Researcher: The target is a VapC family toxin from a Methanobrevibacter type II toxin-antitoxin system: MIFLDSTYLIGLMIDNDDYHEQAHQLRPIIDKERKLINNTVLVEVLNSLKKNNHKIGLDEIVDTLLNLDKVVFLTSEDYNESLKLFKYYNLSVNYSDCTIVKTMMDNNVSVVVSFDSDFDKIKGIRRIYL

The starting design is a 91-residue minibinder: NEYANKAKKIYKTFSKYEKKVFFEAKEAAVQAVAKLGLSLDASKKLKKFLLKFYEFFKPAAKKIGKKKGVSEEVINKHIEAQKYTVDALIN

Backbone model:
Amino acid sequence: MIFLDSTYLIGLMIDNDDYHEQAHQLRPIIDKERKLINNTVLVEVLNSLKKNNHKIGLDEIVDTLLNLDKVVFLTSEDYNESLKLFKYYNLSVNYSDCTIVKTMMDNNVSVVVSFDSDFDKIKGIRRIYL
Amino acid sequence: NEYANKAKKIYKTFSKYEKKVFFEAKEAAVQAVAKLGLSLDASKKLKKFLLKFYEFFKPAAKKIGKKKGVSEEVINKHIEAQKYTVDALIN
Repeated sequence: MIFLDSTYLIGLMIDNDDYHEQAHQLRPIIDKERKLINNTVLVEVLNSLKKNNHKIGLDEIVDTLLNLDKVVFLTSEDYNESLKLFKYYNLSVNYSDCTIVKTMMDNNVSVVVSFDSDFDKIKGIRRIYL
Repeated sequence: NEYANKAKKIYKTFSKYEKKVFFEAKEAAVQAVAKLGLSLDASKKLKKFLLKFYEFFKPAAKKIGKKKGVSEEVINKHIEAQKYTVDALIN
């Protein structure tokens, strides 16, 4: 199972996104894997639709995201534990990315699909891009 | 990362046409590796995937680059840049 970061999903959905071609290039290999997101990614993907005149309908996007192999909704305890990760990295990694790392750790997931190089700062995680 | 910086410097020297030609070579390599059914769900499996991707990219870049009239010097620079990108991801 692999984690899908919002940068990958936005790249797939938004035709004029900077990572559109790169996201579609990765798709044949990512589609074969079991896919994990959390509500941080869900929020970031949905928020990306506000600033783009998007061709895909909202209901279709929500259905696609909720039908991934696993969708984690973070608890208050998950946010508290993510704050410990934020402190561990001396606030050098976005708190939102710390919530992603927490979900990955809880699910024994070590690979993230992302165009955000900040994940390279995190021990025990490998980022894939081409 | 030293490898990522080396790759970035080389990629800046390429024209829009050359980038498009070698994007096609990357797609060919991705399709070839995808047929192997390799999993990406662990750091060791990801390293194996990236090394196999490079093994397919190198001959694809030579074949497609020659067919599209790209010089051997530019083809070799693309292969070098892609090797640095793979090394950045592995290390």

Where do they meet?

Modeller: The site includes a helical stretch of the target from Glu21 to Lys32, the adjoining Glu33, and a strand and loop from Arg126 to Leu130. Binder helix 2 lies against the helical stretch, the following loop meets Glu33, and helices 3 and 4 cover the strand and loop. All structures and outcomes here are computed predictions, with no experiment to confirm them. Each candidate is compared with the reference, the best design so far.

Researcher: What happens with binder mutations leucine 40 to tyrosine and leucine 46 to phenylalanine?

Modeller: The candidate ranks lower, so the start remains the reference. Leu40 in the loop rests against target Ile29 and Ile128, and Leu46 in helix 3 against target Arg126 and Ile128. Aromatic rings may be too bulky here, but the candidate has no reliable pose, and neither mutation can be blamed alone.

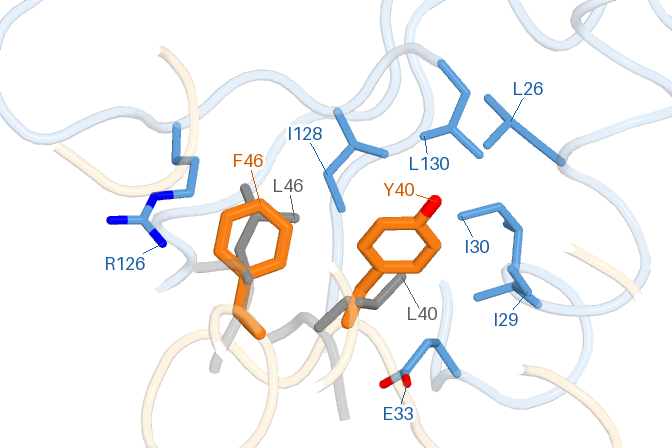
Leucine 40 to tyrosine and leucine 46 to phenylalanine, with old side chains gray, new ones orange, and target residues including Ile29, Arg126 and Ile128 blue. Throughout, dashed lines are the polar contacts of just the one model drawn; a bond that most other predictions lack is treated as absent in the text.

Researcher: And leucine 89 to glutamine, in helix 4?

Modeller: Predicted affinity increases greatly, and this becomes the reference. Leucine simply leans on target Tyr129. Glutamine keeps that contact and hydrogen bonds to the backbone of target Tyr129 and Leu130, which probably anchors the target's tail. Binder Lys26, Phe49 and Gln82 also gain contacts with Leu130, though Phe49 leaves target Ile128.

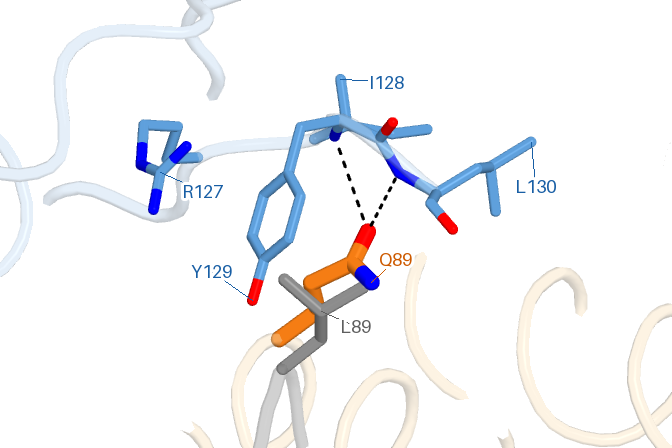
Leucine 89 to glutamine, beside target Tyr129 and Leu130.

Researcher: What about leucine 38 to lysine, in the loop?

Modeller: It ranks far worse and is dropped. Leu38 only grazes target Glu33, and the candidate cannot be placed with confidence, so the contacts do not explain the loss.

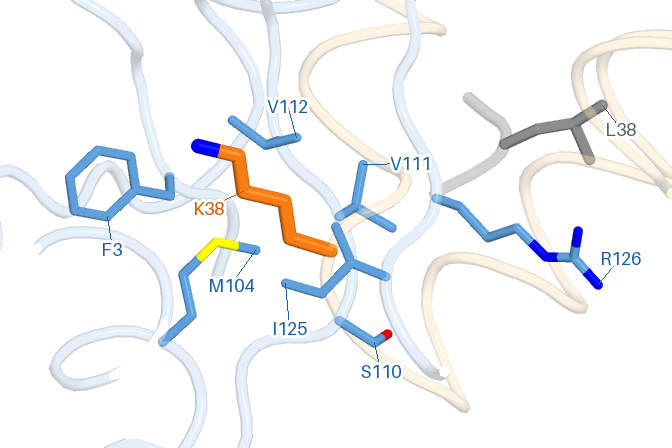
Leucine 38 to lysine, overlaid on the reference pose, with target Ser110, Val111 and Arg126.

Researcher: How does glutamine 82 to serine fare?

Modeller: It comes out far behind in the prediction. From helix 4, Gln82 hydrogen bonds to the backbone of target Leu130. Serine is probably too short to reach, although its placement is uncertain.

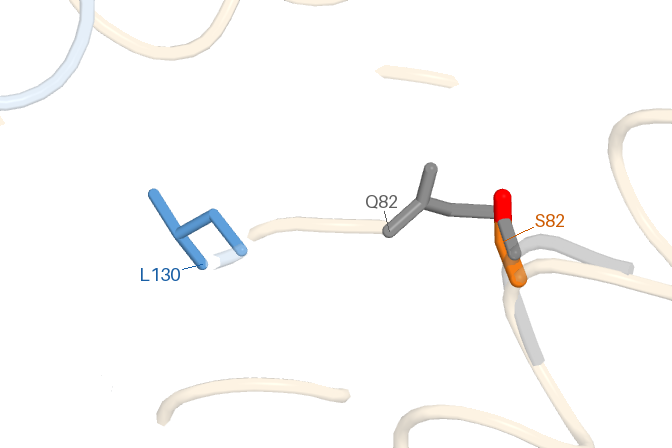
Glutamine 82 to serine, overlaid on the reference pose, with target Leu130.

Researcher: Take lysine 26 to alanine together with leucine 40 to proline.

Modeller: The pair is expected to reduce affinity sharply, and no dependable pose emerges. In the reference, Lys26 in helix 2 touches target Gln25 and bonds to the backbone of target Leu130, while the Leu40 backbone bonds to target Glu33. Alanine lacks lysine's reach and proline has no amide hydrogen, so either could be responsible.

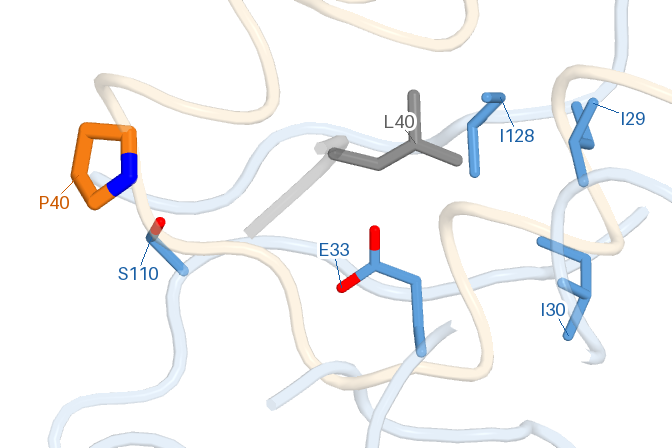
Leucine 40 to proline, overlaid on the reference pose, with target Ile29, Glu33 and Ile128.

Researcher: What does serine 43 to arginine do?

Modeller: It ranks much lower. Ser43, in helix 3, just brushes target Arg126. A long side chain may fit poorly here, and like charges could add repulsion, but there is no trustworthy pose to check against.

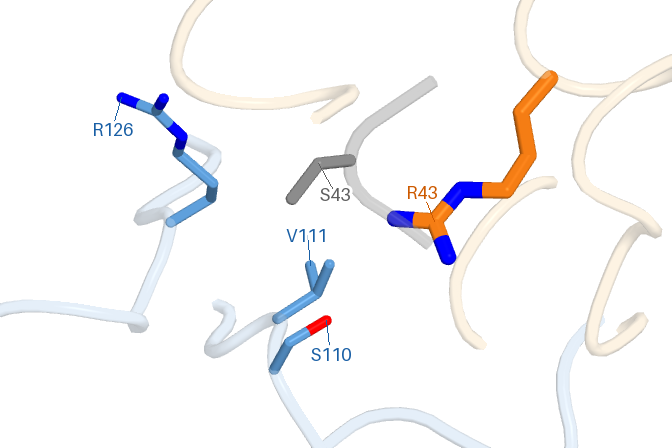
Serine 43 to arginine, overlaid on the reference pose, with target Ser110, Val111 and Arg126.

Researcher: And alanine 34 to aspartate, in helix 2?

Modeller: Predicted affinity decreases steeply. Ala34 hydrogen bonds through its backbone to target Lys32. Aspartate favors helices less than alanine and might disturb that geometry, though its own contacts are unresolved.

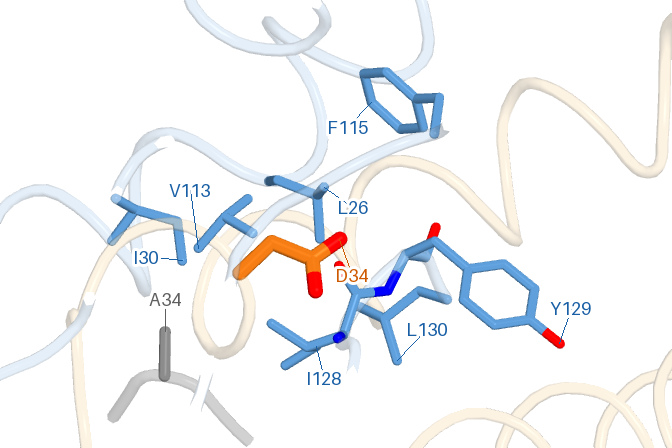
Alanine 34 to aspartate, overlaid on the reference pose, with target Leu26, Ile30 and Ile128.

Researcher: What about lysine 26 to glutamate with leucine 46 to valine?

Modeller: This candidate ranks far worse and has no clear placement. Glutamate reverses the charge of a side chain that bonds to Leu130, the end of the target chain. Valine shortens one that reaches target Arg126 and Ile128. Either could account for the decline.

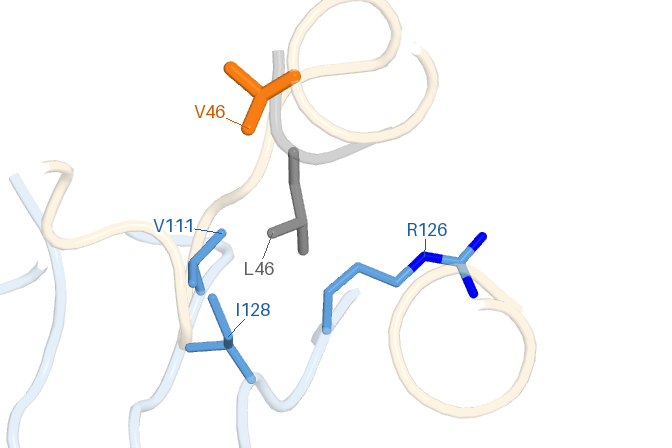
Leucine 46 to valine, overlaid on the reference pose, with target Val111, Arg126 and Ile128.

Researcher: And leucine 38 to tyrosine with glutamine 89 to phenylalanine?

Modeller: They fall far behind in the prediction, leaving the pose uncertain. Phenylalanine cannot make glutamine's side-chain hydrogen bonds to target Tyr129 and Leu130. That is a plausible cause, but binder position 38 may contribute despite its marginal contact.

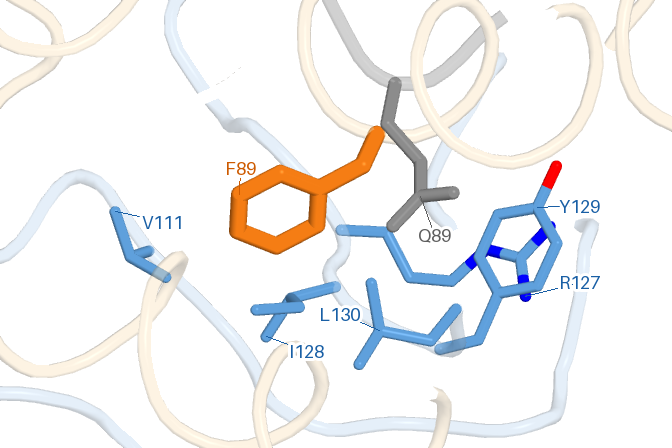
Glutamine 89 to phenylalanine, overlaid on the reference pose, with target Tyr129 and Leu130.

Researcher: How about glutamate 27 to threonine with leucine 40 to isoleucine?

Modeller: Together they are expected to enhance affinity greatly, and both join Gln89 in the reference. In helix 2, Thr27 hydrogen bonds to target Gln25, which glutamate only lay against. Ile40 keeps leucine's contacts with target Ile29 and Glu33 and adds target Ile2 and Ile128, suggesting that its branching suits this hydrophobic patch. Binder Val30, Leu46 and Phe49 pick up target Ile29, Val111 and Ile128 respectively, while Phe49 gives up target Leu130. The two mutations' contributions cannot be separated.

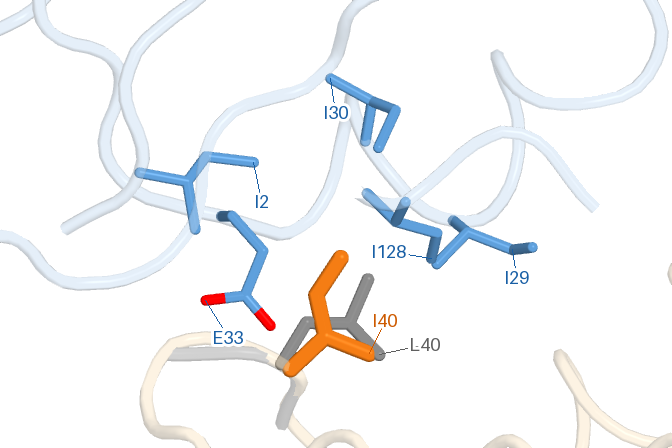
Leucine 40 to isoleucine, among target Ile2, Ile29, Glu33 and Ile128.

Researcher: What follows from aspartate 41 to valine with asparagine 91 to arginine?

Modeller: The candidate ranks far below the new reference. Both are loop positions: Asp41 touches target Met1 and sits near the like-charged target Glu33, while Asn91 scarcely meets target Arg126. Valine would relieve one repulsion and arginine might create another, but without a credible pose the cause stays open.

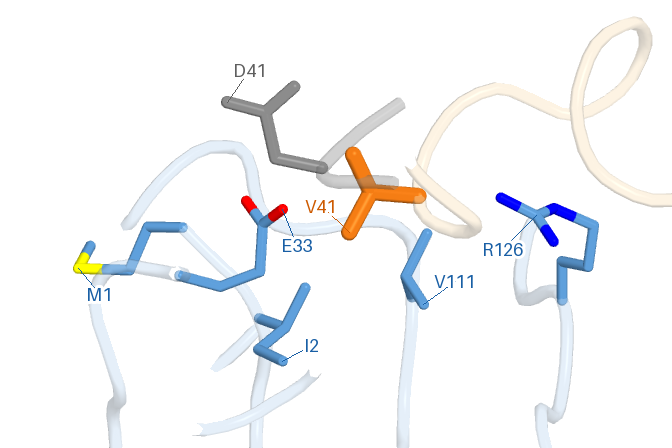
Aspartate 41 to valine, with target Met1, Ile2 and Glu33.

Researcher: And lysine 26 to leucine by itself?

Modeller: Predicted affinity decreases sharply, and the binder's placement becomes doubtful. Leucine offers hydrocarbon for packing against target Gln25 and Leu130, but no amino group to bond with the Leu130 backbone. Alanine and glutamate lack that group too, so lysine's charged tip probably matters.

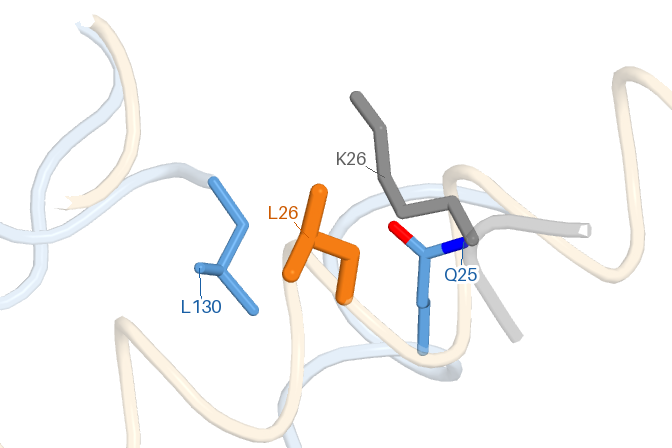
Lysine 26 to leucine, overlaid on the reference pose, with target Gln25 and Leu130.

Researcher: What about glutamine 89 to tyrosine?

Modeller: It ranks much worse. Tyr89 lies along target Arg127 through Tyr129 and hydrogen bonds with target Arg126, Arg127 and Tyr129, but the bond to Leu130 disappears. Binder Lys26, Ile40 and Phe49 also lose their packing against target Gln25, Ile2 and Ile128 respectively. The ring seems to gain local contacts at the expense of the wider fit.

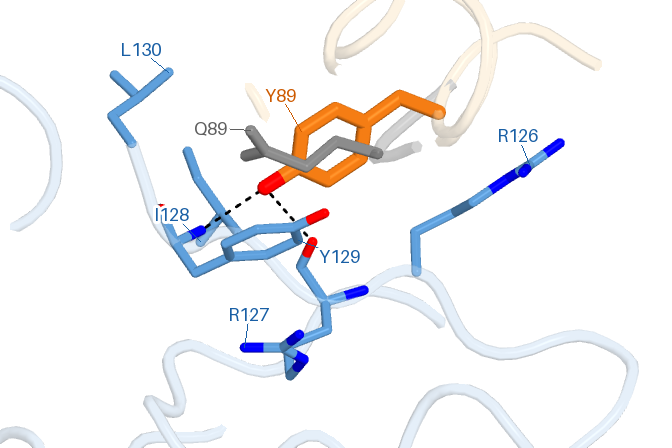
Glutamine 89 to tyrosine, beside target Arg126 through Leu130.

Researcher: And returning glutamine 89 to leucine?

Modeller: That is expected to reduce affinity heavily, and it yields no reliable pose. Leucine's side chain cannot bond to the backbone of target Tyr129 and Leu130, and binder Thr27 and Ile40 apparently do not compensate.

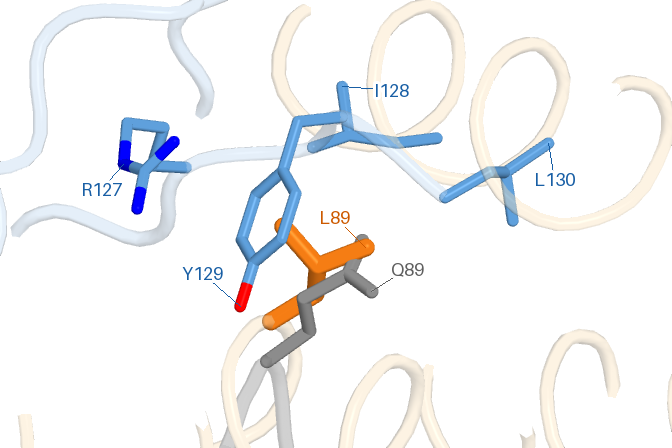
Glutamine 89 to leucine, overlaid on the reference pose, with target Tyr129 and Leu130.

Researcher: How does serine 43 to glutamine compare?

Modeller: It ranks far lower. Serine lightly touches target Ser110, Val111 and Arg126, whereas glutamine finds no lasting partner, and binder Lys26 loses target Gln25. Since neutral glutamine shares arginine's outcome, size is a likelier explanation than charge alone.

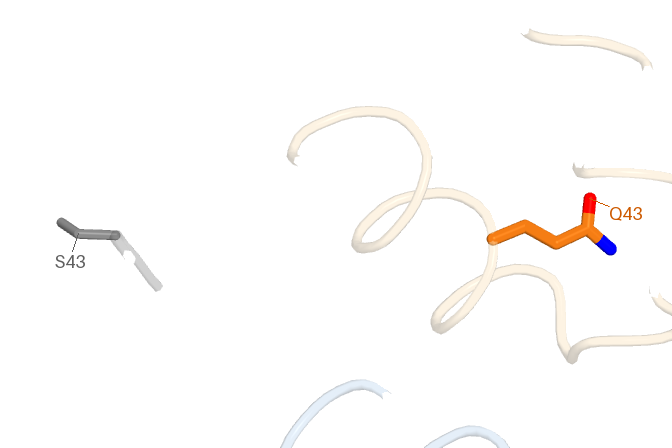
Serine 43 to glutamine, with the reference binder overlaid on the new pose and no target residue near enough to draw.

Researcher: What about isoleucine 40 to methionine with glutamine 89 to tyrosine?

Modeller: The pair comes out far behind in the prediction. Met40 trades target Ile2 for Ile30, and Tyr89 again misses the bond to target Leu130. Binder Lys26, Leu46 and Phe49 lose packing as well. Tyrosine already ranks much worse alone, so methionine's share is unclear.

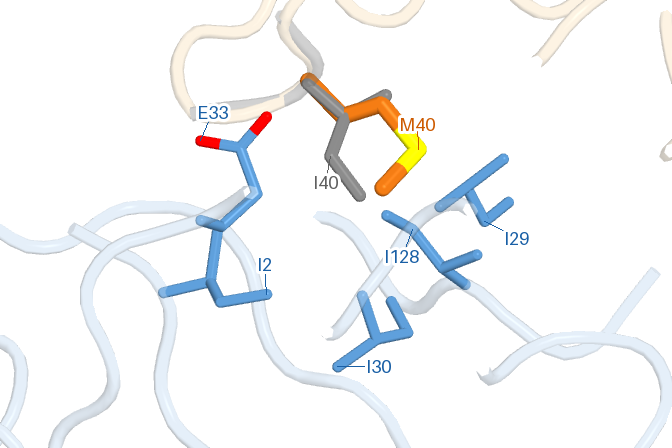
Isoleucine 40 to methionine, among target Ile2, Ile29, Ile30 and Ile128.

Researcher: And threonine 85 to valine with glutamine 89 to asparagine?

Modeller: Predicted affinity decreases greatly. Both reference residues lie against target Tyr129 from helix 4. Valine removes a hydroxyl, and asparagine holds its amide on a shorter arm that may not reach the target backbone. With two mutations and no settled pose, that remains conjecture.

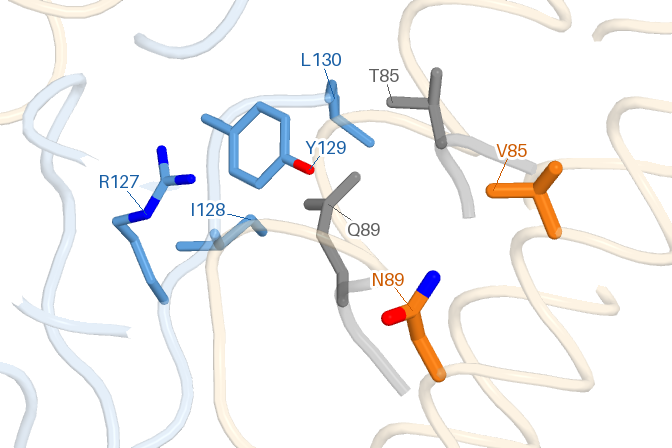
Threonine 85 to valine and glutamine 89 to asparagine, overlaid on the reference pose, with target Tyr129 and Leu130.

Researcher: What happens with phenylalanine 23 to alanine and isoleucine 40 to methionine?

Modeller: The candidate ranks much lower. Phe23 in helix 2 covers target Glu21, Gln22 and Gln25, a surface alanine hardly reaches. Met40 again exchanges target Ile2 for Ile30, and binder Thr27 and Gln82 lose their hydrogen bonds to the target. Removing the ring may loosen the interface, but neither mutation is isolated.

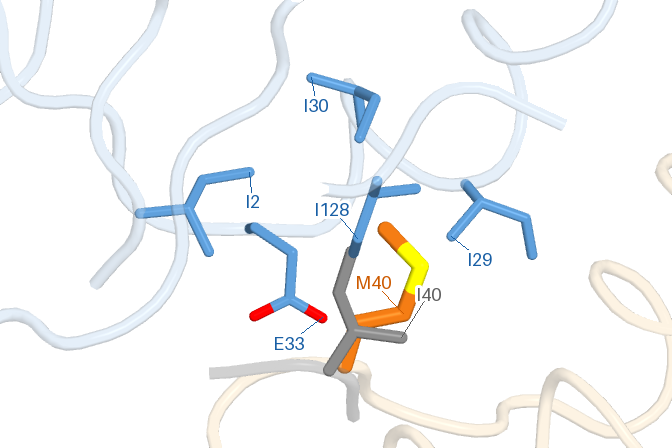
Isoleucine 40 to methionine, with target Ile2, Ile29, Ile30 and Glu33.

Researcher: Which design ranks best overall?

Modeller: The one combining glutamate 27 to threonine, leucine 40 to isoleucine and leucine 89 to glutamine. It ranks far above the start, with a confidently predicted interface: NEYANKAKKIYKTFSKYEKKVFFEAKTAAVQAVAKLGLSIDASKKLKKFLLKFYEFFKPAAKKIGKKKGVSEEVINKHIEAQKYTVDAQIN

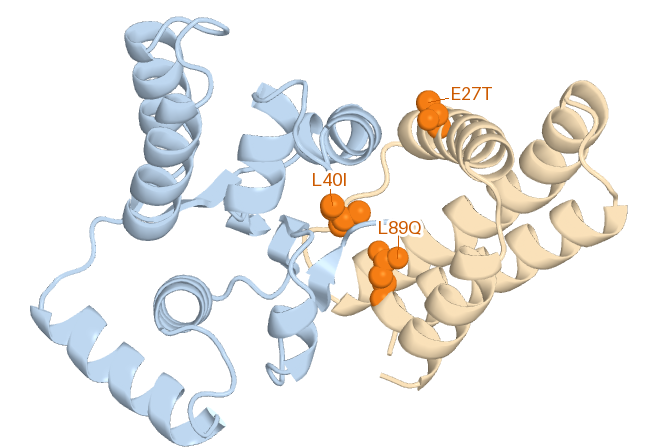
The whole final complex, with the target pale blue, the binder pale orange, and binder Thr27, Ile40 and Gln89 as orange spheres.

Researcher: So what does this target want from a binder?

Modeller: The predictions favor hydrogen bonds to the backbone of target Tyr129 and Leu130, supplied by long polar side chains: binder Gln89, Gln82 and Lys26. Single mutations support each of these.

They also favor aliphatic packing against target Ile2, Ile29, Val111 and Ile128, provided by binder Ile40 and Leu46, with Phe49 and Phe53 adding aromatic contacts. At target Gln25, the preferred design offers the ring of Phe23 and the small polar Thr27. This evidence is less direct, resting on paired mutations and modelled contacts.

They disfavor leucine or aromatic residues at binder position 89, shortening Gln82, replacing Lys26, long side chains at 43, aspartate at 34 and lysine at 38. Even positions that hardly meet the target can be sensitive, and extra contacts at one residue may not repay a poorer fit elsewhere.